# Substitutions in a nanobody against a TRAM domain-containing protein

A tyrosine stands out among the leucine and isoleucine side chains on the strands of this site in a TRAM domain-containing protein. The adjoining loops supply lysine, arginine and glutamate, so the binder, a nanobody, faces both greasy and charged surfaces.

Target sequence: MSDPIEESIALTLTESVGEEITVVAMKSRKQSSLPYSRLPSGKIVLFEERDPFSYRIKPGDVVDCVIKIVKPSYIIVKPIRIRRR

Starting nanobody: QVQLQESGGGLVQPGGSLRLSCAASGDVDSILRIGWYRQSPGKQRELVATIFVDGSTNHVYSVKGRFTISRENAKNAWYLQMNSLKPEDTGVYYCHALDIFREESWGQGTQVTVSS

This is the structural model for those sequences.
Amino acid sequence: MSDPIEESIALTLTESVGEEITVVAMKSRKQSSLPYSRLPSGKIVLFEERDPFSYRIKPGDVVDCVIKIVKPSYIIVKPIRIRRR
Amino acid sequence: QVQLQESGGGLVQPGGSLRLSCAASGDVDSILRIGWYRQSPGKQRELVATIFVDGSTNHVYSVKGRFTISRENAKNAWYLQMNSLKPEDTGVYYCHALDIFREESWGQGTQVTVSS
């Protein structure tokens, strides 16, 4: 059985478009903004703004995502499932 | 921080064309998307078009087919090509940036006047 967190960390280290990862939503510094996250590398994870599902995410949520865009300093992900801790 | 400066506005006849430019400086690699907004006298500032970091674009219905937002390759510049201009396109056009920290930046605006 692949540990979802372990599998997500391994995919995050490769940071490939189309791969699934799991992240923990963090409170944005700007109060009215969507939450964000970070990879173990420190890289910023942004949830797709045009996906209505992104607006259901709250700080602290564990979110399964698909990587959509990879840039040097951040990635953009499509959220597919919110898990509560 | 990102600083934005618009240019290219002016007076043009109905049916004419203008190209607005938006030059960005500062932390430009942090830009998540660029938008053009406009404000007519007595009205609220409204979105016209957006270009996203993946190169995809969105235009509001009233300008679709007439206006095109674009990015100059490998440069910190964005454009709004405005064709088939109408008097109702008159207003101040603003460049807007959203960065990866969700911080917004606005340019000072450039006046576009469509009149005979």

All structures and binding outcomes here are computed, with none measured in the laboratory. Numbering runs sequentially along each chain, without an antibody scheme.

At the start, binder L32 (CDR1) and I100 (CDR3) rest against that tyrosine, target Y74, and against target L46. Binder R33 and R102 form salt bridges with target E49, while CDR2 reaches target R50 and I69. Every substitution is made in the binder, and each variant is compared with the baseline, the best design so far.

## 1. I100Y

The predicted affinity of I100Y shows no real departure from the baseline. The larger CDR3 side chain keeps its contacts with target L46 and Y74 and extends to I44. Elsewhere, binder I31 gains a backbone hydrogen bond to target Y74, and binder D54 pairs with target R50. These additions bring no evident benefit, and I100 stays.

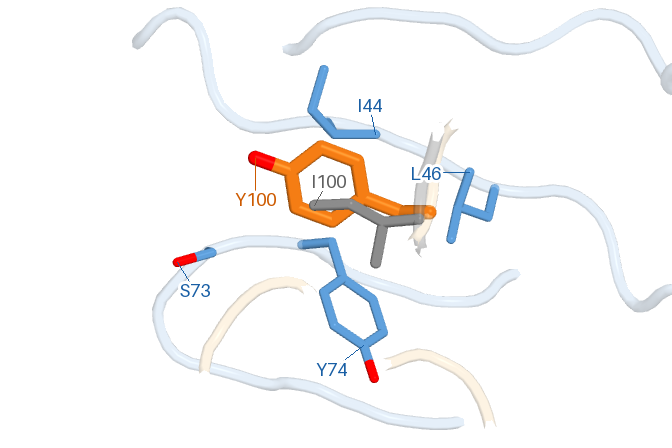
I100Y beside target I44, L46 and Y74, with the old side chain gray, the new one orange and target residues blue. Dashes in these pictures mark polar contacts in a single prediction; the text counts only contacts that most of the models share.

## 2. F101I and R102S

Together, F101I and R102S leave predicted binding about the same. In CDR3, isoleucine only grazes target I44 and R29, where phenylalanine lay against I44. Serine gives up the salt bridge to target E49 but keeps the backbone hydrogen bond to K30 and adds a hydrogen bond to S33. Binder T57 also gains a backbone hydrogen bond to target R50. Gains may offset losses, and neither substitution is kept.

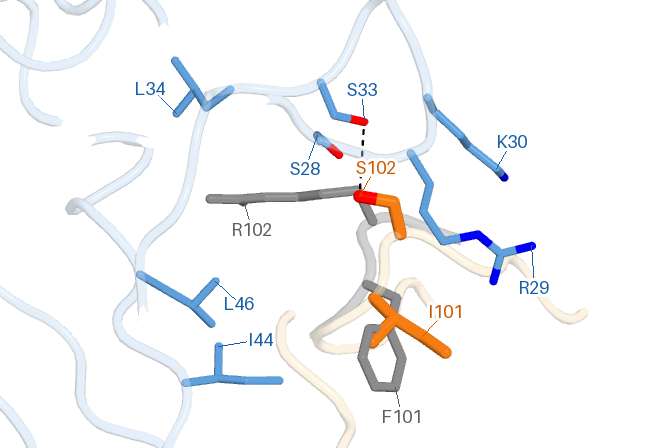
F101I and R102S with target R29, K30, S33 and I44.

## 3. L98H and F101Y

For the variant with L98H and F101Y, computed affinity is similar to the baseline. Histidine loses the leucine's marginal contact with target E49, and the tyrosine only brushes target I44. Binder R102 gains a hydrogen bond to the backbone of target L34. The separate effects cannot be read from this pair, and the baseline stands.

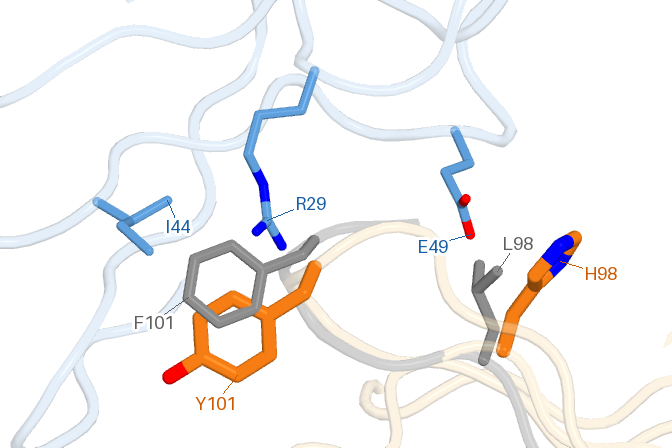
L98H and F101Y with target R29, I44 and E49.

## 4. D54R and F101Y

Modelled with the target, the D54R and F101Y variant is seemingly a weaker binder. It has no reliable placement, so its contacts are unknown. In the baseline, D54 of CDR2 lies against target I69. An arginine there might be repelled by nearby target R50, though that is an inference. The pair is dropped.

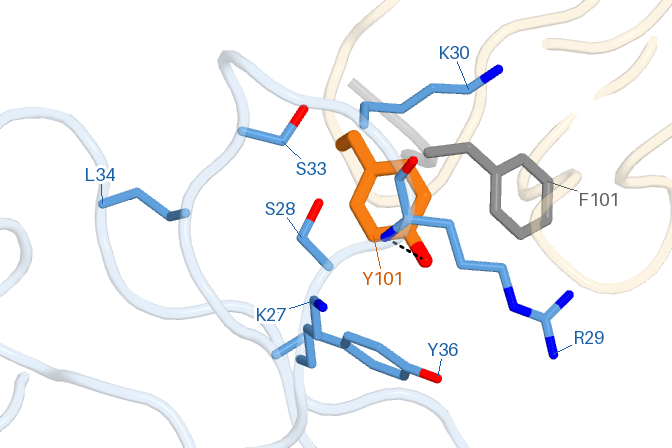
F101Y with target S28, R29, K30, S33 and L34.

## 5. F52L and R102E

There is reason to expect that F52L with R102E makes binding weaker. The modelled arrangement is too uncertain to interpret. Leucine removes the CDR2 ring that lay against target R50, and glutamate puts a negative charge where arginine paired with target E49. Either could be costly, and neither is adopted.

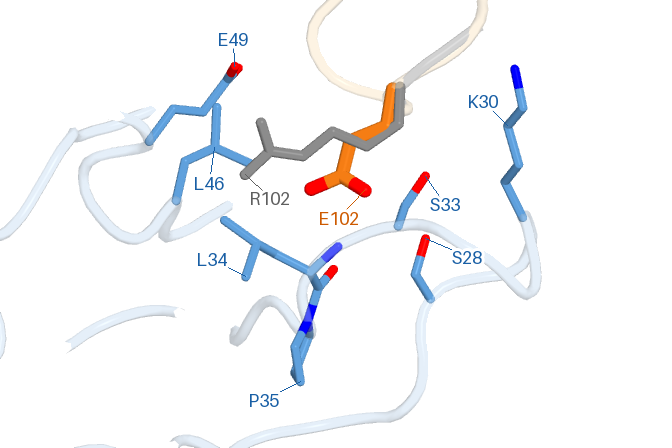
R102E, laid onto the earlier design's pose, with target K30, S33 and E49.

## 6. I31D and L98V

With I31D and L98V, predicted affinity falls. Binder I31, in CDR1, only skims target Y74 in the baseline, as L98 does target E49. Such faint contacts do not explain the decline, and the variant yields no dependable complex to inspect. The starting design remains the baseline.

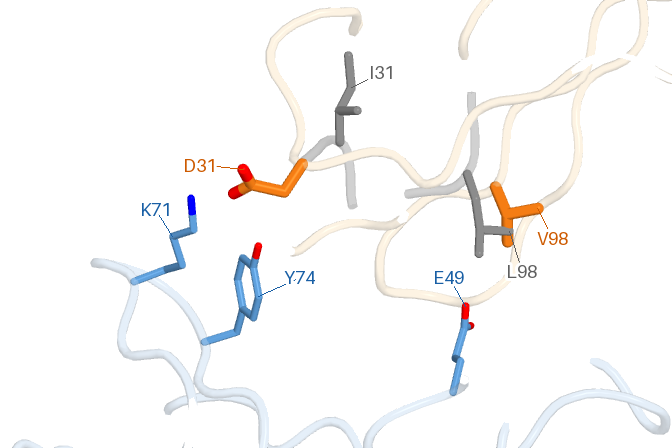
I31D and L98V with target E49, K71 and Y74.

## 7. F101Y

The predicted affinity of F101Y alone improves on the baseline. Tyrosine rests on target I44 just as phenylalanine did, and no hydrogen bond appears for its hydroxyl, so the contacts leave the gain unexplained. The result suggests that L98H and D54R masked a useful substitution in variants 3 and 4. F101Y enters the baseline.

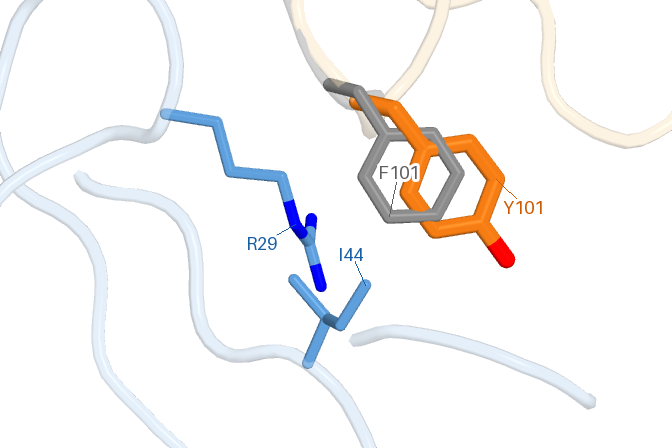
F101Y with target R29 and I44.

## 8. R33W

R33W weakens predicted binding. Tryptophan in CDR1 hydrogen-bonds to target E49 and lies against E49 and R50, but being neutral it cannot keep the arginine's salt bridge. Binder F52 newly reaches target I76, and binder D54 pairs with target R50. The charge pair with E49 is apparently worth more than these additions, and R33 stays.

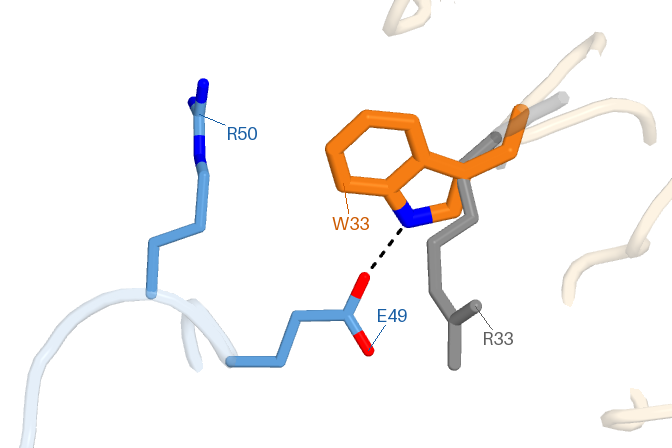
R33W with target E49 and R50.

## 9. R102M

For R102M, computed affinity is lower than the baseline. In the current baseline, R102 leans on target K30 and S33 without its earlier salt bridge to target E49. Methionine touches the same residues, so the contacts do not account for the loss. A flexible nonpolar chain may simply suit this polar loop less well. It is not kept.

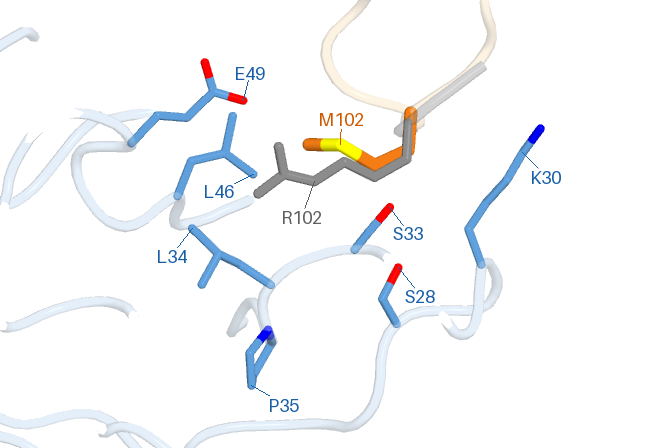
R102M with target K30, S33, L34 and E49.

## 10. F52I

The modelled F52I variant appears to be a much weaker binder. It finds no convincing position on the target. The original phenylalanine lies against target R50, and a flat aromatic face can support an arginine in a way that branched isoleucine cannot. That reading also fits the decline in variant 5, which carried F52L. F52 is retained.

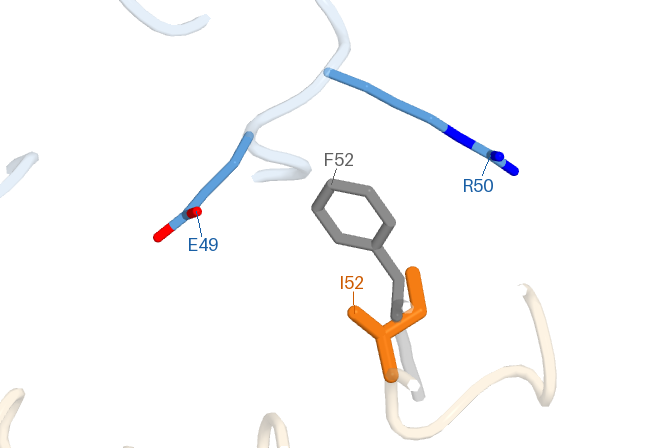
F52I with target E49 and R50.

## 11. L98V and R102W

L98V with R102W is expected to make binding stronger. Valine has no persistent target contact, whereas tryptophan keeps the contacts with target K30 and S33 and adds E49. Its broad ring may fit the loop surface better than arginine or methionine, although an indirect contribution from valine cannot be excluded. Both substitutions join the baseline.

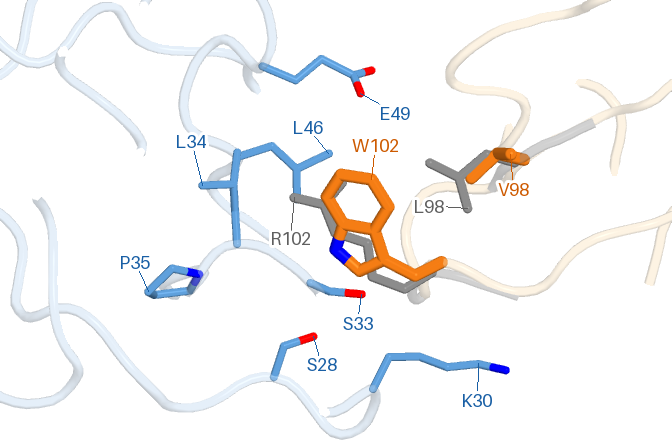
L98V and R102W with target K30, S33, L34 and E49.

## 12. I31M and R33H

When I31M and R33H are introduced, predicted affinity falls sharply. Methionine gains a backbone hydrogen bond to target Y74, but the shorter, mostly neutral histidine scarcely reaches target E49 and the salt bridge disappears. That loss is the likelier cause, given R33W, though this pair does not isolate it. Both are discarded.

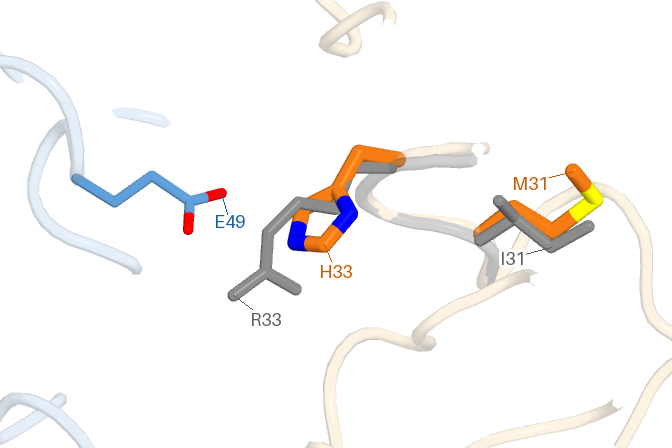
I31M and R33H with target E49.

## 13. W102S

The predicted affinity of W102S declines from the baseline. Serine hydrogen-bonds to target S33 and, through the backbone, to K30, but loses the ring's contact with target E49. Binder F52 also loses contact with E49, and binder E103 loses its salt bridge to target K30. Tryptophan may therefore help position its neighbours as well as covering surface. W102 stays.

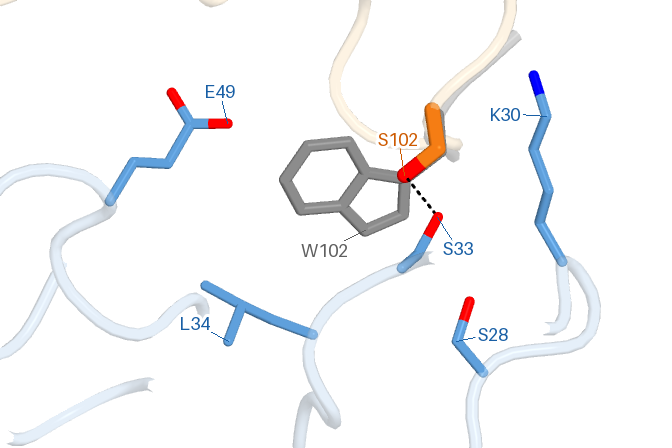
W102S with target K30, S33 and E49.

## 14. D29R and Y101G

D29R with Y101G greatly weakens predicted binding, and no trustworthy complex emerges. Glycine removes the ring that covered target I44 and may loosen CDR3. D29R reverses a CDR1 charge that made only glancing contact with target Y74. The blame cannot be divided between them, and the baseline is unchanged.

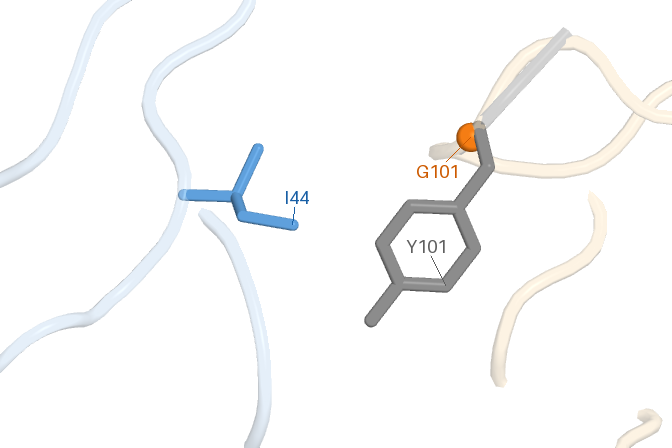
Y101G, laid onto the earlier design's pose, with target I44.

## 15. S56A

For S56A, computed affinity is higher than the baseline. Alanine in CDR2 gives up the serine's hydrogen bond to target R50. Binder D54 now forms a salt bridge with R50, while also coming close to the like charge of target E48. The exchange may be favorable, but the same bridge appeared without an overall gain in variants 1 and 8, so it is no guarantee. S56A is carried forward.

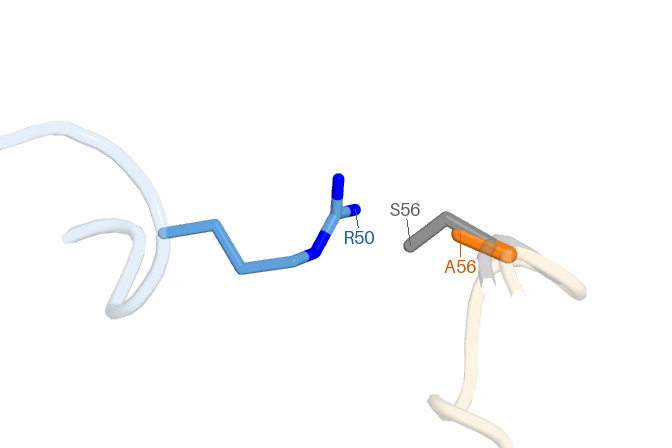
S56A with target R50.

## 16. F52Y and E103D

In the modelled complex, the F52Y and E103D variant is seemingly a stronger binder. Tyrosine preserves the aromatic contact with target E49 and R50. The shorter aspartate in CDR3 keeps the salt bridge to target K30 and adds one to R29. Better charge pairing is a plausible explanation, but neither substitution is tested alone. Both enter the baseline.

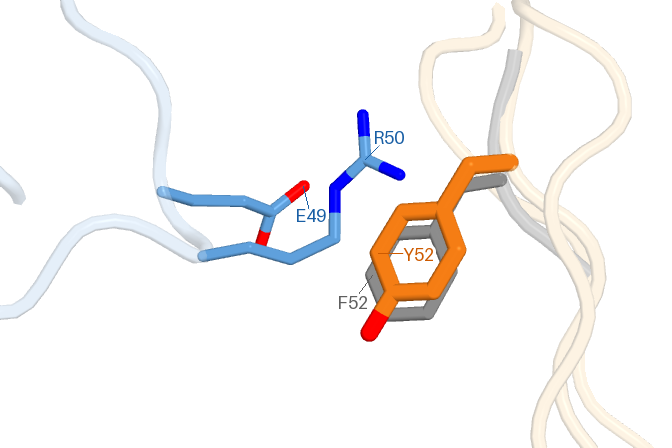
F52Y with target E49 and R50.

## 17. V53D

There is reason to expect that V53D makes binding much weaker. The CDR2 valine sits lightly against target I69, K71, Y74 and I76. Aspartate hydrogen-bonds to Y74 but forms no salt bridge with K71. Placing a charge against this largely hydrophobic patch probably costs more in lost hydration than the hydrogen bond repays. V53 stays.

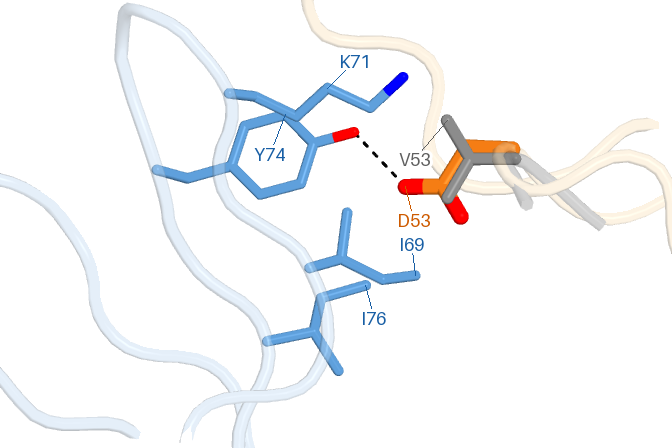
V53D with target I69, K71, Y74 and I76.

## 18. L32Q and Y52F

With L32Q and Y52F, predicted affinity falls. Glutamine keeps the leucine's contact with target L46 but loses Y74, while phenylalanine touches target E49 and R50 as tyrosine did. New contacts from binder I31, V53 and I100, to target Y74, K71 and I44 respectively, do not compensate. A polar amide probably suits the hydrophobic strands poorly, though the missing tyrosine hydroxyl could also matter. Neither substitution is kept.

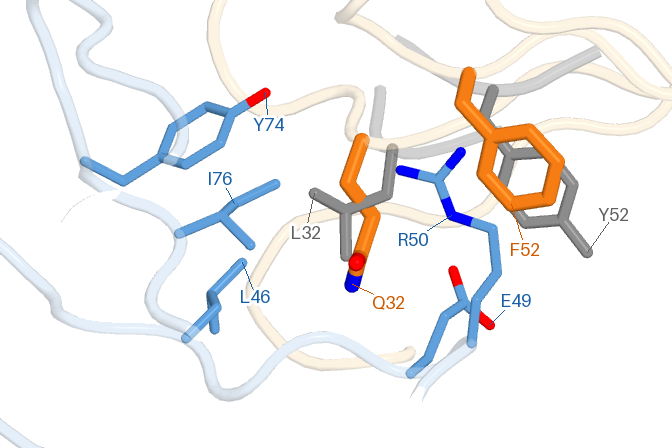
L32Q and Y52F with target L46, E49, R50 and Y74.

## What this target wants from a binder

The best design is variant 16, carrying F52Y, S56A, L98V, F101Y, R102W and E103D. It is predicted to bind far better than the start, with a confidently modelled interface.

Final nanobody: QVQLQESGGGLVQPGGSLRLSCAASGDVDSILRIGWYRQSPGKQRELVATIYVDGATNHVYSVKGRFTISRENAKNAWYLQMNSLKPEDTGVYYCHAVDIYWDESWGQGTQVTVSS

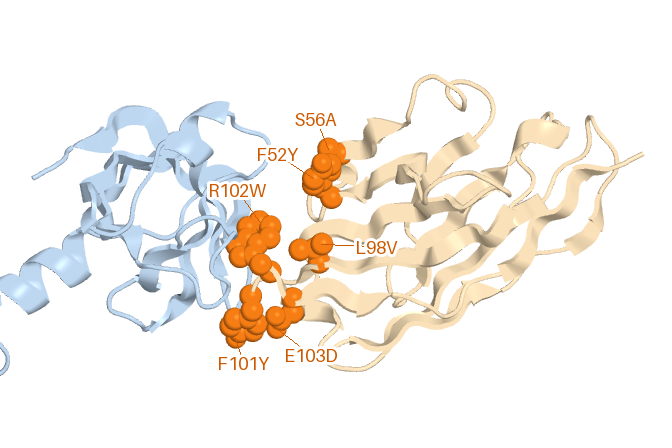
The final complex, with the target pale blue, the binder pale orange and side chains that differ from the start shown as orange spheres.

On the strands, the predictions favor hydrophobic binder side chains: L32 and I100 against target L46 and Y74, Y101 over target I44, and V53 beside target I69 and I76. On the loops, they favor broad rings, with tyrosine or phenylalanine at binder position 52 against target E49 and R50, and W102 against target S33, L34 and E49.

They also favor complementary charges: binder R33 for target E49, D54 for target R50, and D103 for target R29 and K30. Alanine is preferred to serine at binder position 56. Support for V98, D103 and tyrosine over phenylalanine at 52 comes only from paired substitutions.

The clearest things to avoid in the binder are losing the charge at 33, removing the ring at 52, adding a negative charge at 53 and shrinking W102. Paired variants also caution against a polar residue at 32, arginine at 54 and glycine at 101. An extra hydrogen bond does not rescue predicted binding in the variants that break the R33 salt bridge or put a charge against the hydrophobic patch.